Q: The target is a RelE/ParE family plasmid stabilization system protein from Collinsella: MAYRLSISREAQREYRDIVSYLVDVLRGPQAARHFMSEFERQVSIVRDQPEAFELCHLPELAARGYRSVAVMRYTVLYKVIADRVVIAHIFHQSQDYACLV

The starting nanobody, numbered sequentially along its chain, is: QLQLVESGGGLVQAGGSLRLSCTASGSVSAWGWFRQGPGKEREFVAYIVKLIDFTYYADSVKGRFTISRDNAKNTLYLQMNSLKSEDTAVYYCAASRGHDYDNLVWGKGTRVTVSS

Computed backbone of the complex, before any changes:
């Protein structure tokens, strides 16, 4: 089954903020490129096989159908809605993000 | 295998404008521009990530340069306005293939000279 990929407005903003932080604050353009590479690689897997990754370990999010995949020290939250894979959020693994979804 | 061909460099007076082009021979996941001024290290200018529709600029060019793409022509552009002498450099197109953002493919460069 072919899924259409959608990236939420929130995830797009979070992606931009992460890349800007890595480049501008940490002065790490190589780390920013690594983040971009791993994000694209993992999202490609998610689009092709959306059930390859487990439901989010946080029970409230799992009950809502969220799955998670790691990209460096960030967690990418996504869910499958009909024929679409929706990338919903990208949070740092240390954030208390259950209440932000 | 992926080849990048830049064009549009030249001599321009300070305050003027130039548009650089970069045509790719194959698919890219993200691409952008770097430059190397006389006696300086190569530095980042601007980049586009296609998947997320994200553009990013170095502080030194924000508000003056605009990066854009034409997917039908597989071509990346850099519109450079309000040029300054410090923008004098060889400008390089660079691209990422598939998931490989760590190993950029580079073009041969195009020279931009800004005279005062």
């Amino acid at each position: 089954m072919a899924y259409r990929l959608s990236i939420s407005r929130e995830a797009q903003r979070e992606y931009r903020d992460i890349v800007s932080y890595l480049v501008d604050v940490l002065r790490g353009p190589q780390a920013a490129r690594h983040f971009m590479s791993e994000f694209e690689r993992q999202v490609s897997i998610v689009r092709d096989q959306p059930e390859a990754f487990e439901l989010c370990h946080l029970p409230e999010l799992a009950a809502r159908g969220y799955r998670s995949v790691a990209v460096m020290r960030y967690t990418v939250l996504y869910k499958v809605i009909a024929d679409r894979v929706v990338i919903a959020h990208i949070f740092h693994q240390s954030q208390d993000y259950a209440c932000l979804v | 295998q992926l080849q990048l061909v830049e064009s549009g460099g030249g001599l321009v007076q300070a305050g003027g404008s130039l548009r650089l082009s970069c045509t790719a021979s194959g698919s890219v996941s993200a691409w952008g521009w770097f430059r190397q001024g006389p006696g300086k290290e190569r530095e980042f200018v601007a980049y586009i990530v296609k998947l997320i529709d994200f553009t990013y600029y170095a502080d030194s060019v924000k508000g003056r340069f605009t990066i854009s793409r034409d997917n039908a022509k597989n071509t990346l552009y850099l519109q450079m306005n309000s040029l300054k002498s410090e923008d004098t450099a060889v400008y390089y197109c660079a691209a990422s293939r598939g998931h490989d953002y760590d190993n950029l493919v580079w073009g041969k460069g195009t020279r931009v000279t800004v005279s005062s």

A: All structures and outcomes here come from computed predictions, and none from measurement.

Q: The first step is Y56S. Binder Y56 rests against target S20 and hydrogen bonds to target D24. How does serine do?

A: It scores below the starting design, which remains the template, meaning the best design so far. The variant has no reliable pose, so the cost could lie in losing the ring's bulk, the hydrogen bond, or both.

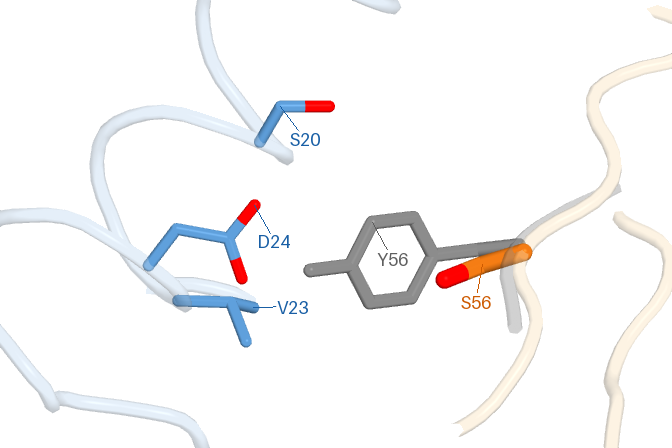
Y56S is shown near target S20, V23 and D24, with the old side chain gray, the new one orange and target residues blue. Only one of the repeated predictions is pictured each time, with dashes for its possible hydrogen bonds; the description keeps to bonds found in a majority of the models.

Q: Binder V49 only grazes target Y15 and M36. What does V49Y do?

A: It brings a large predicted loss. The binder cannot be placed with confidence; perhaps there is too little room here for a tyrosine ring.

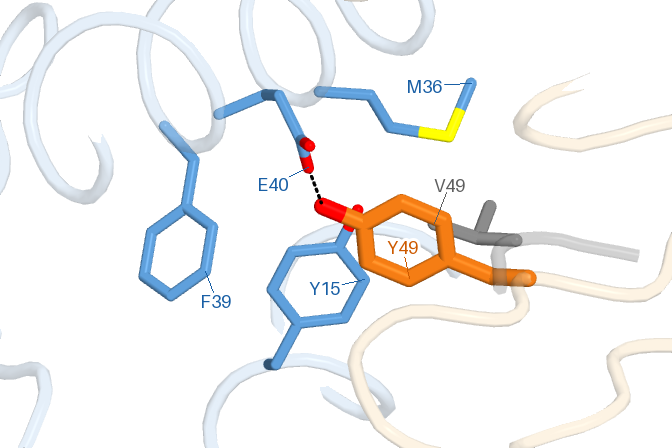
V49Y is shown with target Y15, M36, F39 and E40.

Q: And F54D, replacing a ring that lies against target Y15, R16 and V19?

A: It scores about level with the template and is not kept. Binder D54 forms a salt bridge with target R16, and binder I52 gains a backbone hydrogen bond to target Q12. Binder Y56 leaves target S20 and D24 for R16 and V19. The new interactions may roughly offset those given up.

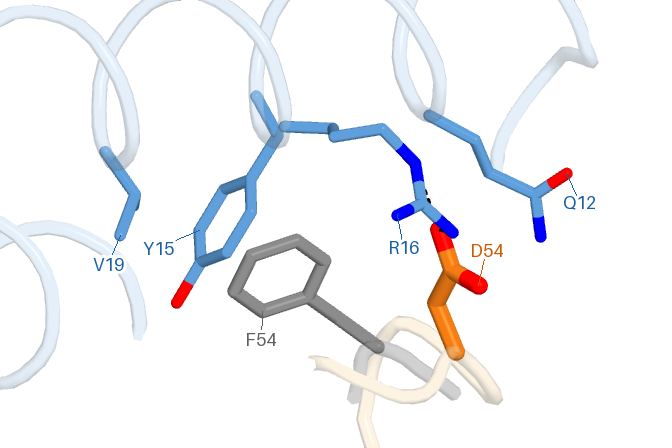
F54D is shown with target Q12, Y15, R16 and V19.

Q: Binder D102 makes only faint contact with target R33, H34 and S37. What about D102L?

A: That is a predicted gain, and it enters the template. Leucine settles against target R33 and H34. Although arginine might seem to invite an acidic partner, this stretch of helix apparently favors nonpolar contact with the arginine's carbon chain and the histidine ring.

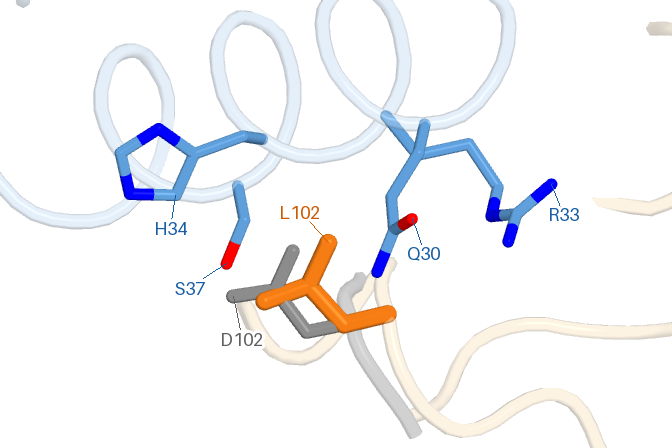
D102L is shown with target Q30, R33, H34 and S37.

Q: D100P changes a binder residue that just brushes target S37. What happens?

A: The design scores far below the template and has no dependable pose. So light a contact does not explain this. Proline restricts the backbone and removes its amide hydrogen, which may distort the loop carrying binder H99 and Y101.

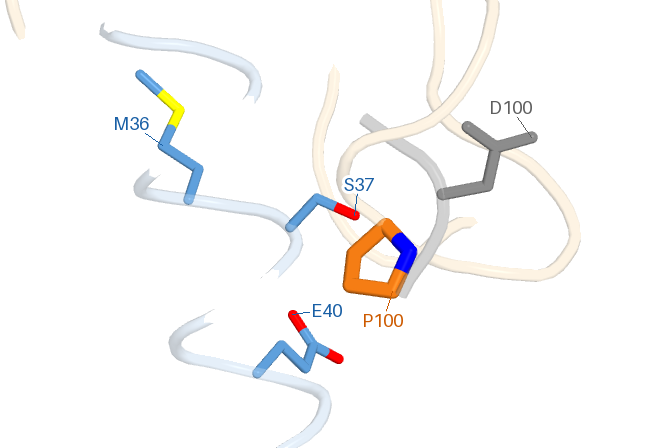
D100P is laid onto the earlier design's pose, beside target M36, S37 and E40.

Q: What about L102G, removing the side chain that lies on target R33 and H34?

A: A predicted loss follows, so leucine stays. The pose is uncertain, but the result fits a need for nonpolar bulk here. Glycine may also loosen the loop.

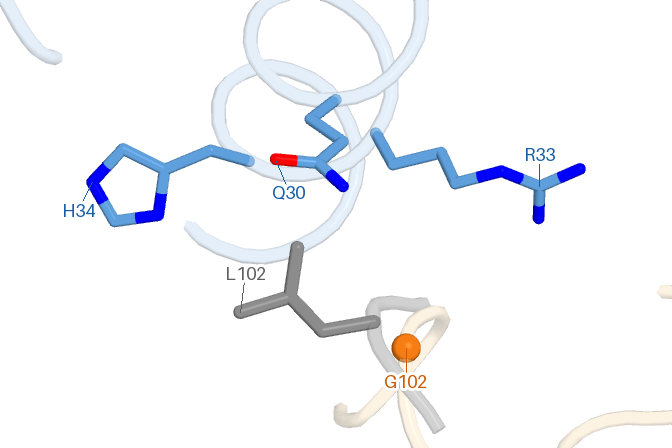
L102G is shown with target Q30, R33 and H34.

Q: The next step pairs F54A with Y101T. Binder F54 covers target Y15, R16 and V19. Binder Y101 lies along target R33, M36, S37 and E40, with a hydrogen bond to E40 and a backbone one to R33.

A: Together they give a large predicted loss, with no trustworthy pose. Removing two rings probably strips away too much packing, though the blame cannot be divided between them.

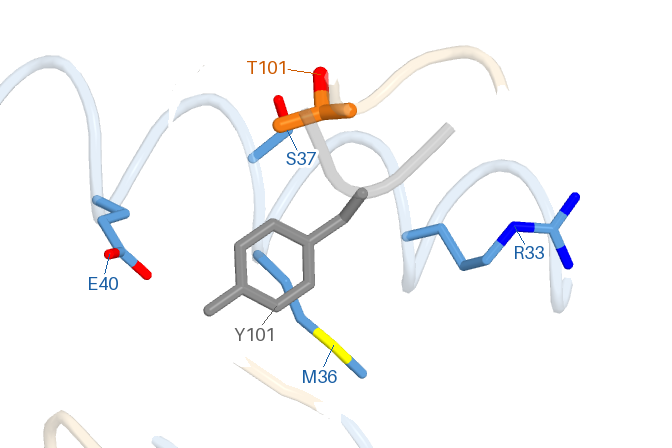
Y101T is laid onto the earlier design's pose, beside target R33, M36, S37 and E40.

Q: How about H99Y with L102D? Binder H99 contacts target E40 and R41 and makes a backbone hydrogen bond to S37, while binder L102 sits on target R33 and H34.

A: The pair scores below the template. Tyrosine keeps the histidine's contacts and adds packing and a hydrogen bond with target S44, while aspartate hardly reaches target R33. Giving up leucine plausibly hurts, but this step does not separate the two substitutions.

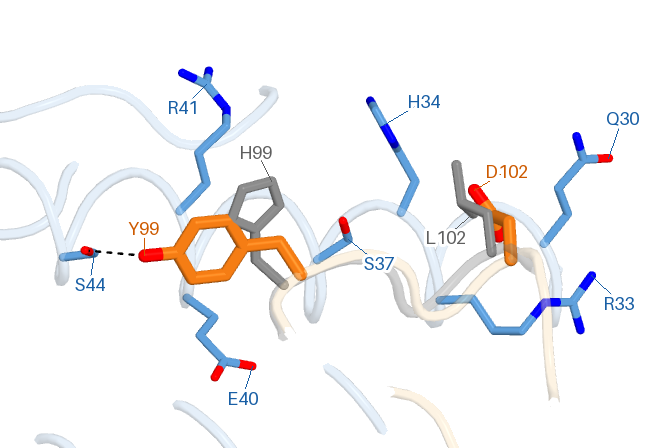
H99Y and L102D are shown with target R33, H34, S37, E40, R41 and S44.

Q: Now take F54V with Y101F. Binder F54 still meets target Y15, R16 and V19, and binder Y101 meets target R33, M36, S37 and E40.

A: This pair scores above the template, and both are carried forward. Valine touches target R16. Phenylalanine holds target M36, S37 and E40, with a backbone hydrogen bond to S37, but loses R33 and the hydrogen bond to E40.

Elsewhere, binder L51 reaches target L5, binder I52 gains a backbone hydrogen bond to target Q12, and binder Y56 trades target S20 and D24 for R16. Binder D59 is no longer near the like charge of target D24. The benefit may come from this wider resettling, and neither substitution can be credited alone.

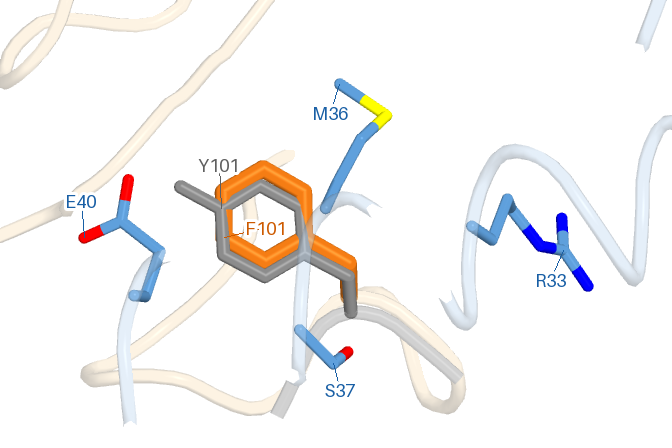
Y101F is shown with target R33, M36, S37 and E40.

Q: What does H99Y do by itself, where histidine meets target S37, E40 and R41?

A: It yields a predicted loss. Tyrosine again keeps those contacts and adds a hydrogen bond to target S44, so the contacts do not explain the drop. An extra hydrogen bond need not improve a design.

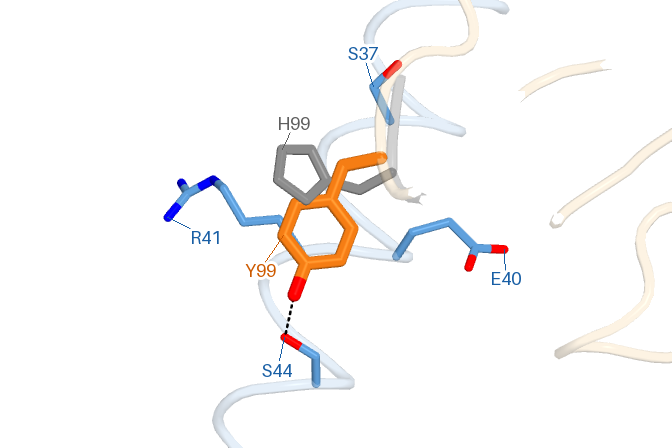
H99Y is shown with target S37, E40, R41 and S44.

Q: Binder T55 skims target R16, and binder G98 skims target E40. What comes of T55Y with G98N?

A: The variant scores below the template. Neither new residue keeps a consistent hold on the target, and binder H99 gains a hydrogen bond to target E40 while losing contact with R41. The added bulk may shift the loops without supplying useful contact.

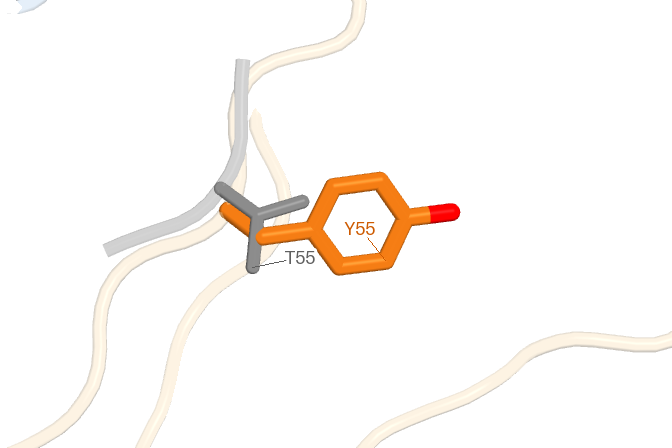
T55Y is shown, with no target residue close enough to be drawn.

Q: Binder I52 sits among target I7, Q12, Y15 and F39, with a backbone hydrogen bond to Q12. How does I52H fare?

A: The predicted loss is large, and no convincing pose emerges. This mostly nonpolar pocket between a strand and the helices probably suits a branched hydrocarbon better than a polar ring.

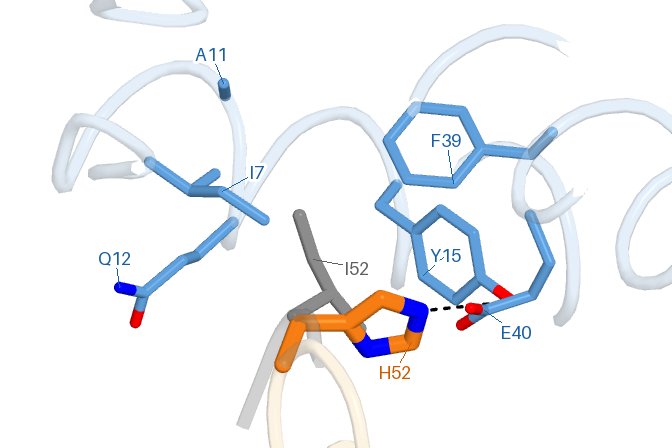
I52H is shown with target I7, Q12, Y15 and F39.

Q: And F101L, where the ring lies on target M36, S37 and E40?

A: It scores far below the template. Leucine touches the same residues and keeps the backbone hydrogen bond to target S37, so the partners alone give no explanation. A flat ring may cover this helix face more closely.

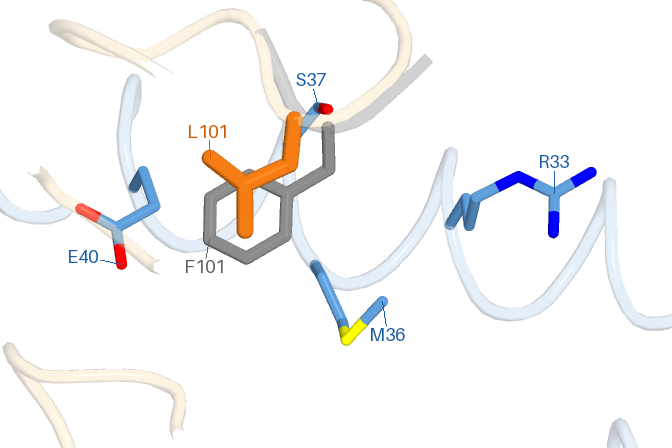
F101L is shown with target R33, M36, S37 and E40.

Q: In the current template, binder Y56 leans on target Y15, R16 and V19. What does Y56L give?

A: A predicted gain, which makes it the template. Leucine contacts only target R16. Binder D53 gains a backbone hydrogen bond to target Q12, although binder L51 loses target F39 and binder D59 again approaches target D24. These mixed changes leave the cause unclear. Taken with the serine result, they suggest that position 56 needs some nonpolar bulk but no ring.

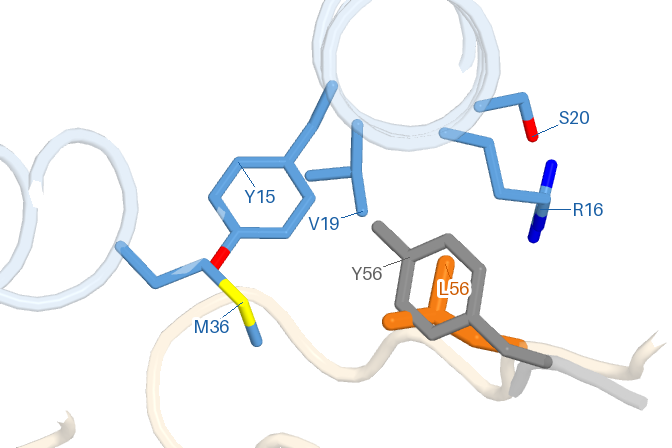
Y56L is shown with target Y15, R16, V19, S20 and M36.

Q: What about S29G with D53E? Binder S29 scarcely meets target E40, and binder D53 has that backbone hydrogen bond to target Q12.

A: The result is a predicted loss. Glycine makes no lasting contact, and glutamate keeps the backbone bond. Added flexibility at either site might be responsible, but the contacts reveal little.

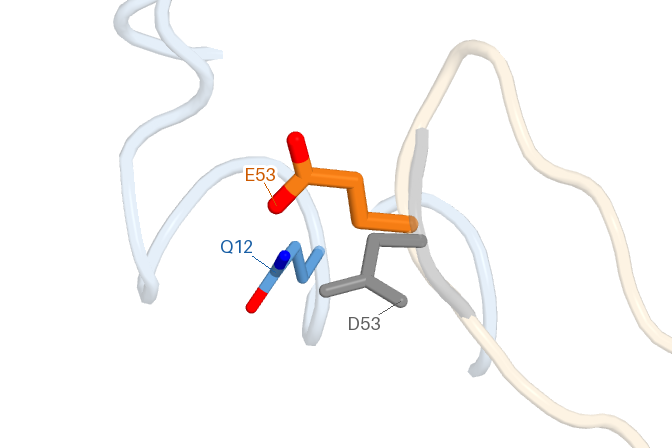
D53E is shown with target Q12.

Q: How does F101L do with binder L56 in place? The ring still rests on target M36, S37 and E40.

A: Again it scores far below the template. Leucine keeps those partners and adds a backbone hydrogen bond to target S37, while binder Y47, V49 and L51 pick up target M36, Y15 and F39, respectively. Those additions apparently cannot replace the ring.

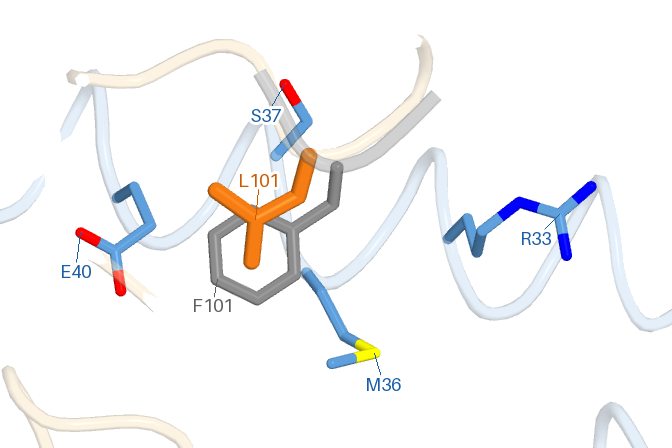
F101L is shown in the L56 template with target R33, M36, S37 and E40.

Q: Which design is best overall?

A: The one carrying F54V, Y56L, Y101F and D102L. It scores far above the start and has a confidently predicted interface: QLQLVESGGGLVQAGGSLRLSCTASGSVSAWGWFRQGPGKEREFVAYIVKLIDVTLYADSVKGRFTISRDNAKNTLYLQMNSLKSEDTAVYYCAASRGHDFLNLVWGKGTRVTVSS

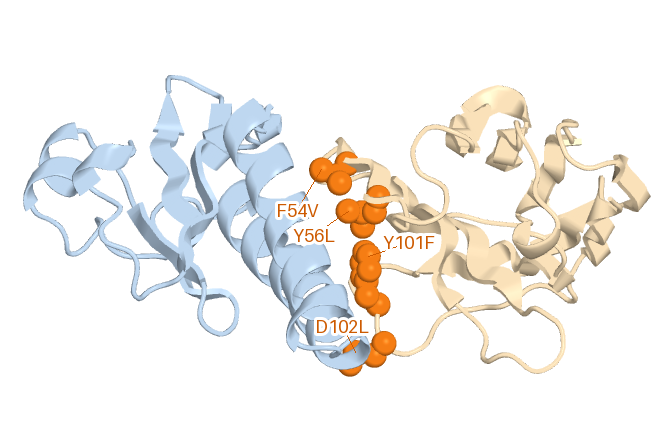
The whole final complex is shown with the target pale blue, the binder pale orange and side chains that differ from the start as orange spheres.

Q: What does this target want from a binder?

A: The predictions favor two largely nonpolar patches. In one, binder I52 fits among target I7, Q12, Y15 and F39, beside binder L51 on target L5, E40 and V43. Binder V54 and L56 supply moderate bulk against target R16, though position 54 also tolerates aspartate in the starting design.

In the other, the predictions favor an aromatic ring at binder 101 over target M36, S37 and E40, leucine at binder 102 against target R33 and H34, and histidine over tyrosine at binder 99.

On the binder, they disfavor tyrosine at 49, histidine at 52, serine at 56, proline at 100, leucine at 101, and glycine or aspartate at 102. Side chain shape appears to matter more than extra contacts.